# Nanobody designs against adenylyl-sulfate kinase

The target is adenylyl-sulfate kinase from Gammaproteobacteria, an enzyme of sulfate assimilation. The site is an acidic surface formed by helices and neighboring loops, and the binder is a 121-residue nanobody.

Target sequence: MQTSVIPHIFPSELATSKSSGKIIWLYGLSGAGKSTIAQEAQLILKSYKKSCFILDGDDLRTGLNSDLDFTEQGREENLRRAAEVAILLSRTCDVVICTFITPKLSYRELVEDIFENHNTQLACINTPLSECEKRDTKGLYKKARNGEVQYFTGISSPYDFPTDEAININTMNHTAYESAINLLKQCNLIL

Starting nanobody: QVQLVESGGGLVQAGGSLRLSCAASGFTGSIRRMAWYRQAPGKEREWVAAIRTGSGNTRYADSVKGRFTISRDNAKNTVYLQMNSLKPEDTAVYYCNVRERISPYEYKDYWGQGTQVTVSA

In silico complex, binder last:
Amino acid sequence: MQTSVIPHIFPSELATSKSSGKIIWLYGLSGAGKSTIAQEAQLILKSYKKSCFILDGDDLRTGLNSDLDFTEQGREENLRRAAEVAILLSRTCDVVICTFITPKLSYRELVEDIFENHNTQLACINTPLSECEKRDTKGLYKKARNGEVQYFTGISSPYDFPTDEAININTMNHTAYESAINLLKQCNLIL
Amino acid sequence: QVQLVESGGGLVQAGGSLRLSCAASGFTGSIRRMAWYRQAPGKEREWVAAIRTGSGNTRYADSVKGRFTISRDNAKNTVYLQMNSLKPEDTAVYYCNVRERISPYEYKDYWGQGTQVTVSA
């Protein structure tokens, strides 16, 4: 490995993804840090010359999934489509990171079922609601509290906390970089 | 009707090994995930290990990593827990937990009656 000066990524550990890439499904509240952590993870993977595509739920809803509402049926179909797209992307990317709220345990099971025969890991970006509201960088929590946004997870729509068997990324007192490192370690992508 | 039958519990000295099994039958839907939980006297039930039936992916609680191995026989709908290097702290009733997919968006968990594991000092 003449070109690798980056310690701690083990080429043989990434080799298990060579027939198809690894899919990481990040879930958690709006404002939890899913996109930021995915971006940091992508930069880390790029430094090891591994391709990484970030499939963002907001991006899909402006295009492919623009026909879907935020009812339970609309959310289920949104996640079903997103999971199938992630599978297609995994054929050409070393890693696909999906950033979707995925608020119910049943939605997480649906995603697991679609990923049944694929190299996947689900992980929760586990930032408490109070911290997500405090951050509120896009003003969405304020709008949801004012009734200007309906079906807002954690405010006007329920959110199921992850079970103790789930991969949990605790973001409190950690930088996005530290959280991304933790994620990649727990997904067996770095040492 | 759904049945979960655990077996393999017993008394063993610290450092010893046991192998638990749980045979699942009577399901009309597909089994998606099988797991082991345990409950020590006076404590809450805690998760020990899980295996996804399709992928074969496994996960373990930190307290058992490197000592316990979960596996399954797909043909028999049976899940196993190989417990090595047992400690007195592993003393508990061990419960099989199975998750069934009822419909495309609906899942149900089932619990066995439990099997006692006692690890003497």

Numbering runs sequentially along each chain and follows no antibody scheme. Every structure and binding effect here is computed, and none is measured.

The target presents E109, E112 and D113 on a helix, E116 just beyond it, E76 on another helix, and D164 and E165 on a loop. Each design edits the template, meaning the best nanobody so far, which at first is the starting sequence.

## The acidic helix and the CDR2 loop

Design 1 combines G54T in CDR2 with Y107R in CDR3. G54 only grazes target E116 and N117, while binder Y107 lies against target S106, E109 and D113 and hydrogen-bonds to D113 and the helix backbone. In the prediction, this variant behaves as a severely compromised binder. It has no reliable placement on the target. Arginine may be a poor substitute for the ring, or threonine may strain a turn that suits glycine.

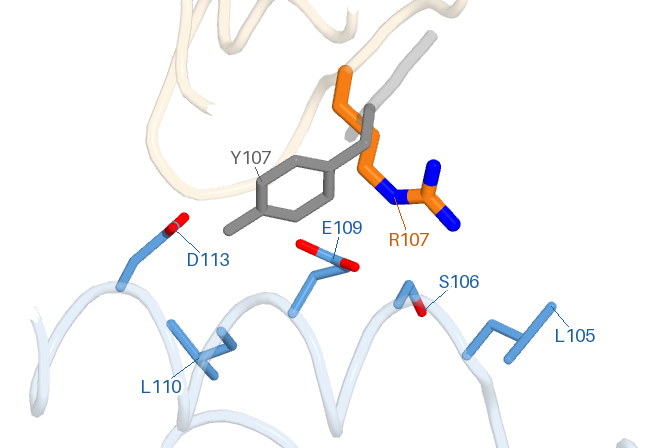
Y107R beside target S106, E109, L110 and D113, with the old side chain gray, the new one orange and target residues blue. Here and below, any dashes link polar atoms that lie close in one sampled model; the description keeps to bonds found in a majority of the models.

Design 2 carries R32Y in CDR1 and R52Y in CDR2. R32 forms salt bridges with target D113 and E116, and R52 with E109 and D113. The sequence containing both tyrosines is predicted to bind far more loosely. Its position on the target is uncertain. Removing positive charge from this cluster of carboxylates is the likely cause, though the edits cannot be separated.

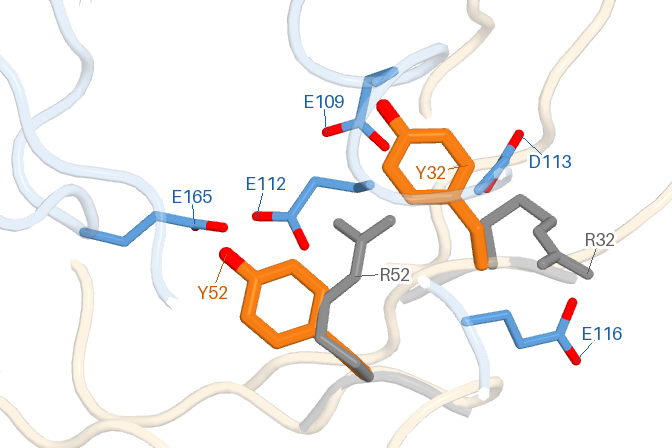
R32Y and R52Y, laid onto the template's pose, near target E109, E112, D113 and E116.

Design 3 makes T53V in CDR2 and S103A in CDR3, where neither residue keeps steady contact with the target. No real effect on affinity is expected. The new side chains also stay clear of the interface, which probably explains the tolerance, although binder R52 loses its salt bridge to target D113. The template is unchanged.

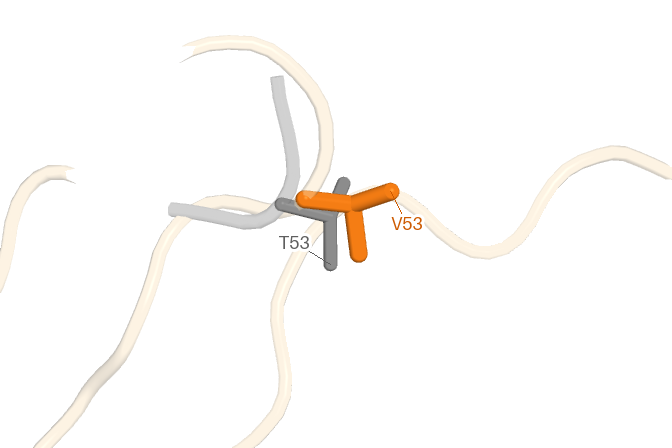
T53V, with no target residue close enough to be drawn.

Design 4 pairs A50S with S55N, both in CDR2. A50 brushes target E165, and S55 shares a backbone-to-backbone hydrogen bond with target E116. The predicted outcome is a gain in binding. S50 now hydrogen-bonds to E165. N55 keeps the backbone bond, adds another to the E116 backbone and rests against that residue. Either new polar contact could help, and both edits enter the template.

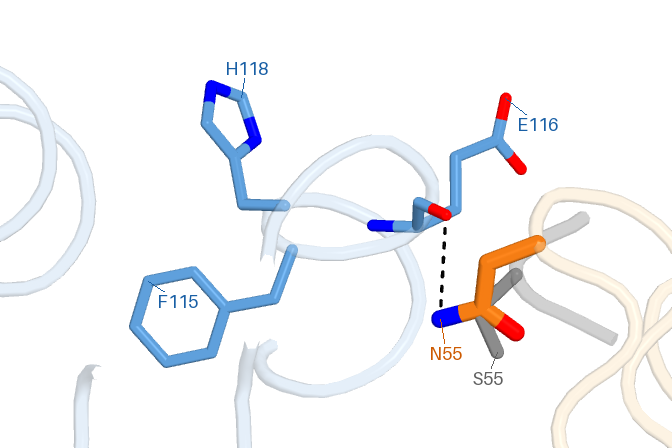
S55N beside target F115, E116 and H118.

## The contacts of CDR1, CDR2 and CDR3

Design 5 combines R32L with Y105R in CDR3. R32 pairs with target D113 and E116, and binder Y105 leans on target E76 and L110. This variant is modelled as a badly compromised binder, with no dependable bound arrangement. Leucine cannot form salt bridges, and arginine may suit L110 poorly, so either edit could be responsible.

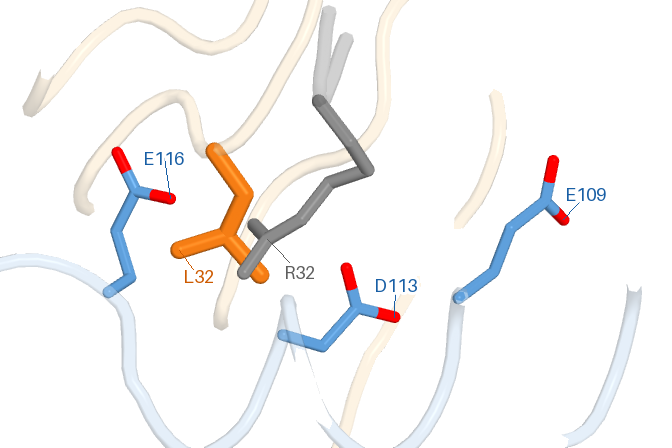
R32L near target E109, D113 and E116.

Design 6 makes G54R and N57D in CDR2. G54 lightly touches target E116 and N117, and N57 just reaches target T120. The sequence containing these edits is predicted to bind more loosely. R54 gains a salt bridge and a backbone hydrogen bond to E116, but D57 has no steady partner. Binder N55 and R59 also lose hydrogen bonds to the backbone of target E116 and E165, respectively. The loop may have shifted, or the added acid may be repelled; a new salt bridge does not guarantee a better design.

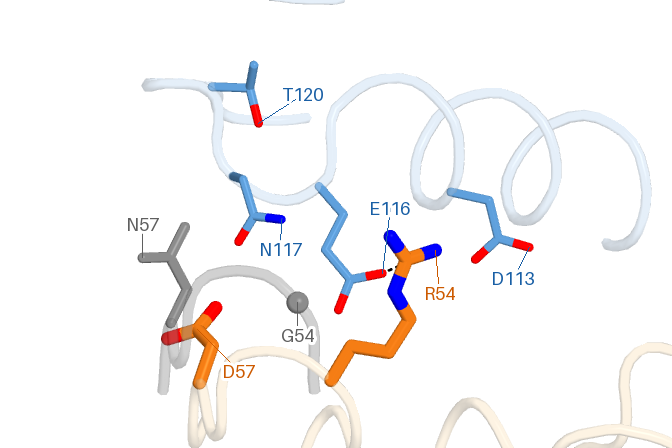
G54R and N57D near target D113, E116, N117 and T120.

Design 7 is Y105F alone, removing the hydroxyl from the ring that meets target E76 and L110. The expected effect on affinity is negligible. F105 touches the same residues, suggesting that the hydroxyl contributes little. The template keeps tyrosine.

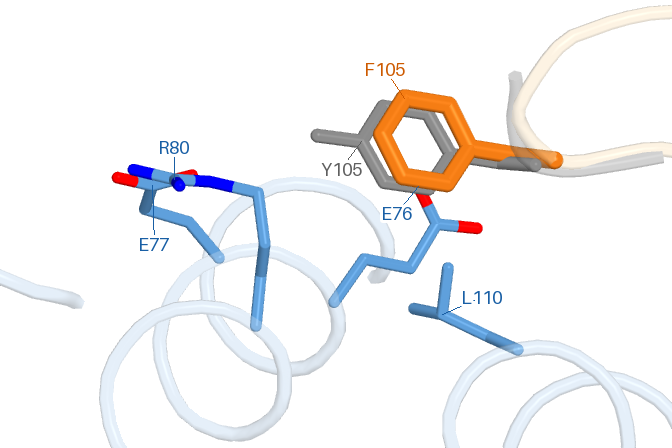
Y105F beside target E76, E77, R80 and L110.

Design 8 joins R59Y in CDR2 with Y107F. R59 hydrogen-bonds to the backbone of target E165 and rests on I167, while binder Y107 hydrogen-bonds to target D113. The computed outcome is a large loss of binding. Y59 lies against target E165 and A166, and F107 against E109 and L110, but both hydrogen bonds are gone, as is the bond from binder S50 to E165. New contacts from binder R33, Y37 and R52 to the target's D164–E165 loop suggest a rearranged interface that fails to compensate.

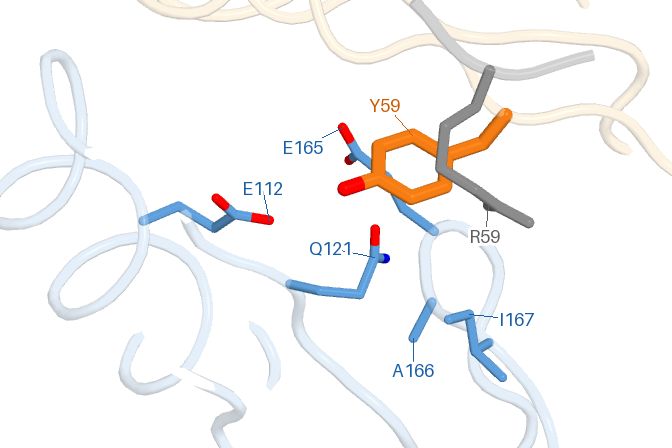
R59Y near target E165, A166 and I167.

Design 9 combines Y105F and Y107S, changing the rings that cover target E76 and L110, and E109, L110 and D113, respectively. This variant is predicted to behave as a compromised binder. F105 keeps its contacts, but S107 scarcely reaches E109, and binder R32 trades its salt bridge with target E116 for one with E109. Since Y105F alone is neutral, Y107S is the likely cause: serine seems too short to cover the helix or reach D113.

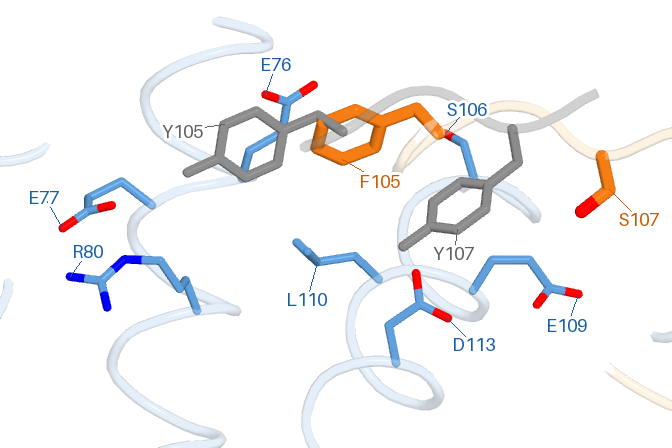
Y105F and Y107S near target E76, E109, L110 and D113.

Design 10 puts R32Y together with G54R. R32 bridges to target D113 and E116, and G54 sits at the edge of E116 and N117. The sequence containing this pair is expected to bind far more loosely, and no trustworthy complex emerges. Net charge is unchanged, so the placement of the charge, or the flexibility of glycine, appears to matter.

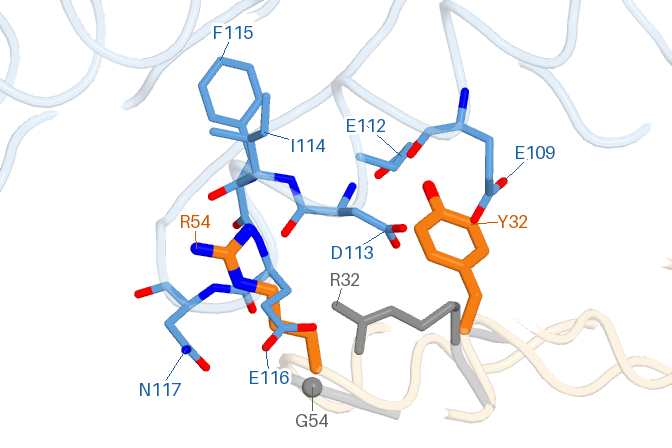
R32Y and G54R, laid onto the template's pose, near target D113, E116 and N117.

Design 11 is R52H alone. R52 pairs with target E109 and D113 and lies along E112. The predicted effect on affinity is strongly detrimental, and the nanobody finds no convincing position. Histidine is shorter and mostly uncharged at neutral pH, so it probably cannot span these carboxylates as arginine does.

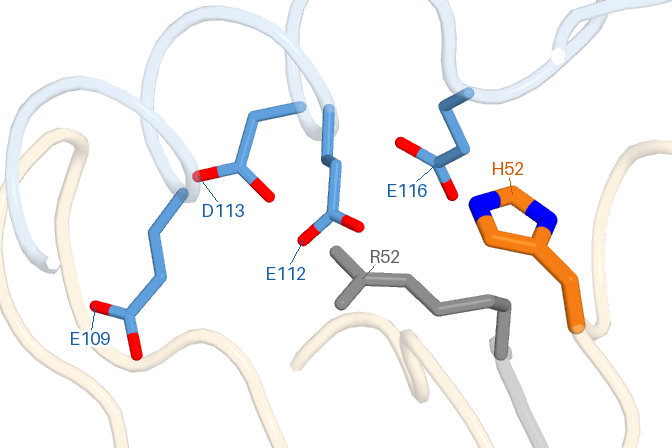
R52H near target E109, E112, D113 and E116.

## The CDR3 tip and the E165 loop

Design 12 is Y105L, replacing the ring that contacts target E76 and L110. The modelled outcome is a gain in binding. Binder L105 keeps those neighbors and also meets target E72 and Y107. A branched aliphatic side chain seems to nestle between the helices better than a flat ring. The edit joins the template.

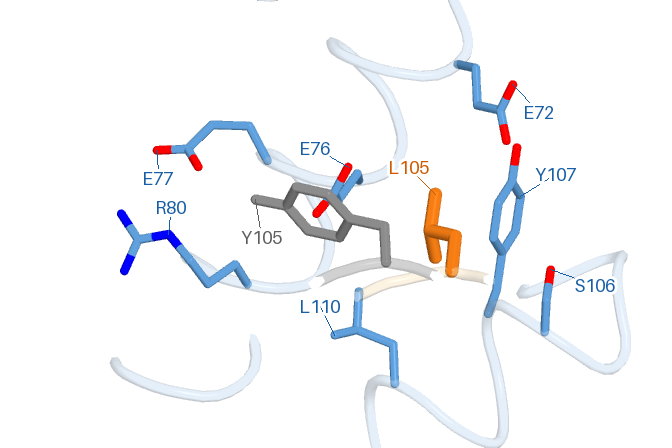
Binder Y105L among target E72, E76, Y107 and L110.

Design 13 makes T58S in CDR2 and P104R in CDR3. T58 has no steady target contact, and P104 only skims target E76 and L110. This variant is predicted to behave as an improved binder. S58 remains out of contact, while R104 lies against E76 and forms a salt bridge with it, despite the like charge of target R80 nearby. That bridge is a plausible explanation, but neither edit is tested alone. Both are carried forward.

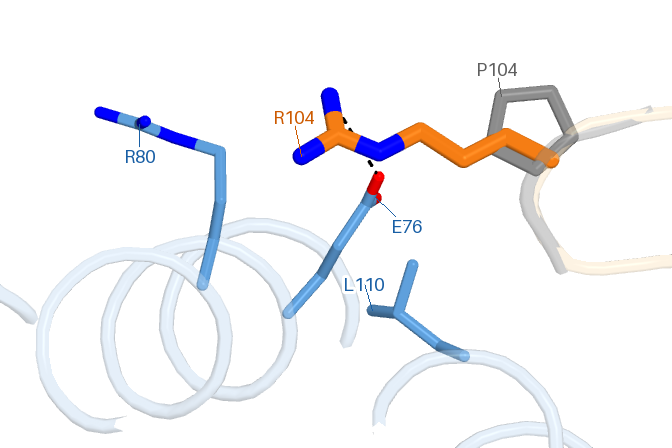
P104R beside target E76, R80 and L110.

Design 14 is S50A, restoring alanine where serine hydrogen-bonds to target E165. The sequence containing it is predicted to bind about as tightly as the template. A50 makes only glancing contact, and framework residues Y37 and W47 lose hydrogen bonds to target E165 and D164. The contacts do not explain this tolerance, but it hints that S55N matters more in design 4. The template keeps S50.

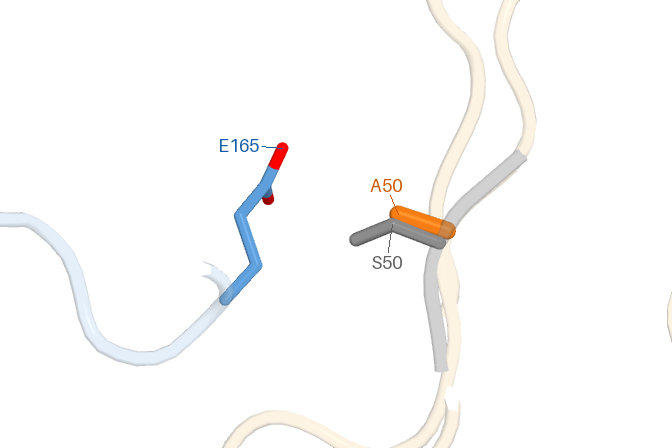
S50A next to target E165.

Design 15 is L105H, at a leucine that now contacts target E76, S106, Y107 and L110. The expected effect on affinity is detrimental. H105 hydrogen-bonds to E76 but gives up the other contacts, and binder R104 loses its salt bridge to E76. The polar ring may sacrifice nonpolar contact while competing with its neighbor for the same carboxylate.

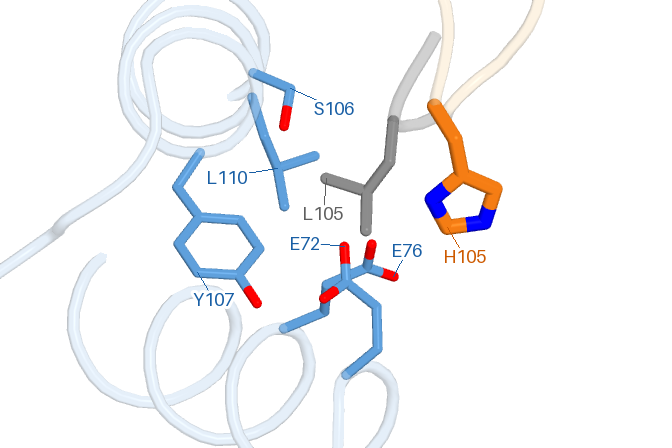
Binder L105H near target E76, S106, Y107 and L110.

Design 16 is R59K. R59 hydrogen-bonds to the backbone of target E165 and lies against I167. The predicted outcome is a loss of binding. K59 forms a salt bridge with E165 in place of those contacts, and binder Y37 loses its bond to E165. Charge alone seems insufficient here; arginine's reach and broad guanidinium group probably matter.

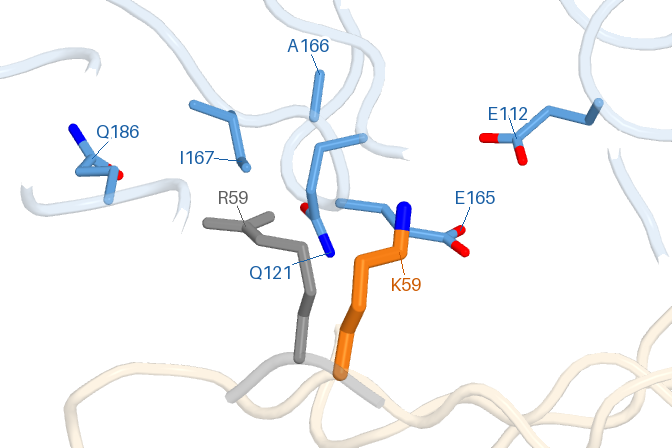
R59K near target E165, A166 and I167.

## The carboxylates of the helices

Design 17 combines R52I and R104K. R52 forms salt bridges with target E109 and D113, and R104 with target E76. This variant is modelled as a severely compromised binder. I52 merely brushes target E116, K104 has no steady contact, and binder R32 turns from E116 to E112. Given design 11, losing R52 could account for the result, so the cost of lysine remains unclear.

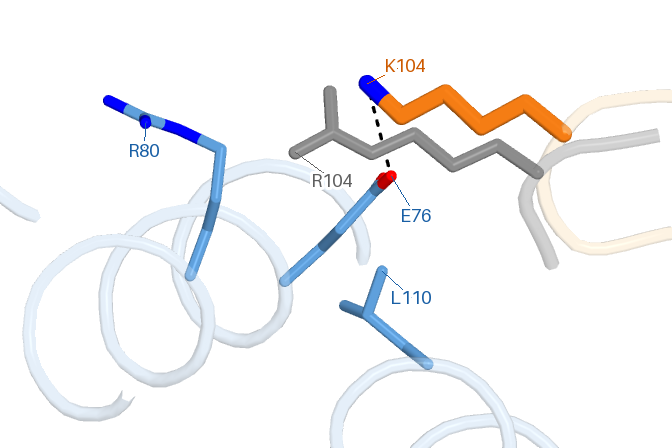
R104K near target E76, R80 and L110.

Design 18 carries R52M and, in CDR3, R101Y. Both arginines form salt bridges with target D113, and R52 also with E109. The sequence containing these edits is predicted to bind far more loosely, with no reliable placement. Methionine offers length without charge, and tyrosine is also neutral, so lost charge pairing is the likely cause.

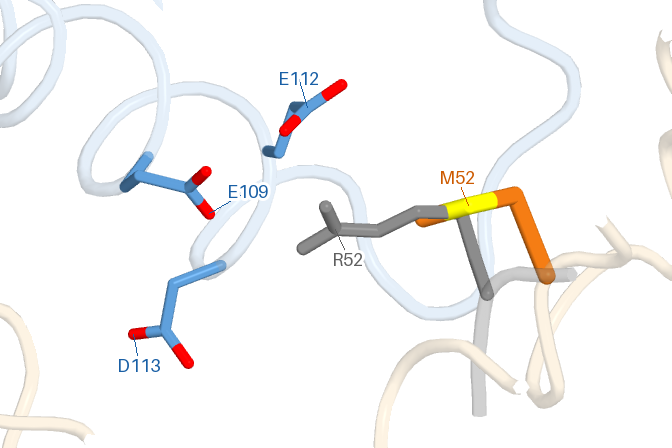
R52M near target E109, E112 and D113.

## What the target wants

The best overall is design 13, which carries A50S, S55N, T58S, P104R and Y105L. It is predicted to bind far better than the starting nanobody, with a confidently modelled interface.

Final nanobody: QVQLVESGGGLVQAGGSLRLSCAASGFTGSIRRMAWYRQAPGKEREWVASIRTGNGNSRYADSVKGRFTISRDNAKNTVYLQMNSLKPEDTAVYYCNVRERISRLEYKDYWGQGTQVTVSA

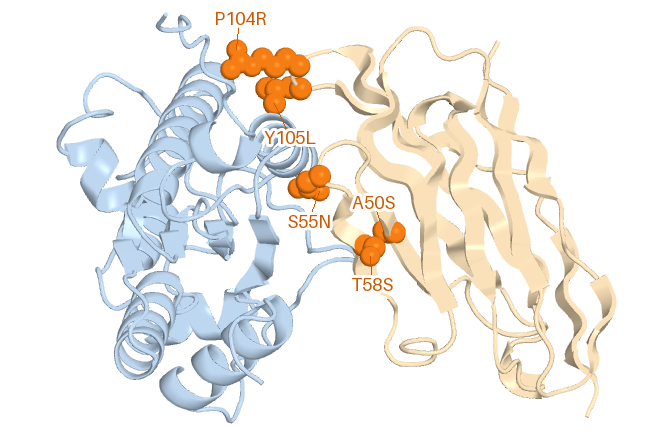
The final complex, with the target pale blue, the binder pale orange and side chains that differ from the start as orange spheres.

The predictions favor arginines placed against target E109, D113 and E116. The evidence is clearest for binder R52. Every design lacking R32 also fares far worse, though that residue never changes alone. R99 and R101 add salt bridges to this helix, and binder Y107 supplies a ring and a hydrogen bond to D113.

Near target E76 and L110, the predictions favor leucine at binder position 105 over tyrosine, phenylalanine or histidine, probably helped by arginine at 104. They favor arginine at 59 for the target's E165 backbone and I167, and probably asparagine at 55 for the E116 backbone. Position 50 accepts serine or alanine, and positions 53 and 103 tolerate the conservative edits tried.

The changes to avoid, on these predictions, are neutral replacements for the arginines facing the acidic helix, lysine at 59 and a small side chain at 107. Replacing G54 also warrants caution, although it is only tested alongside other edits. Extra charge pairs or hydrogen bonds appear to help only when the neighboring contacts survive.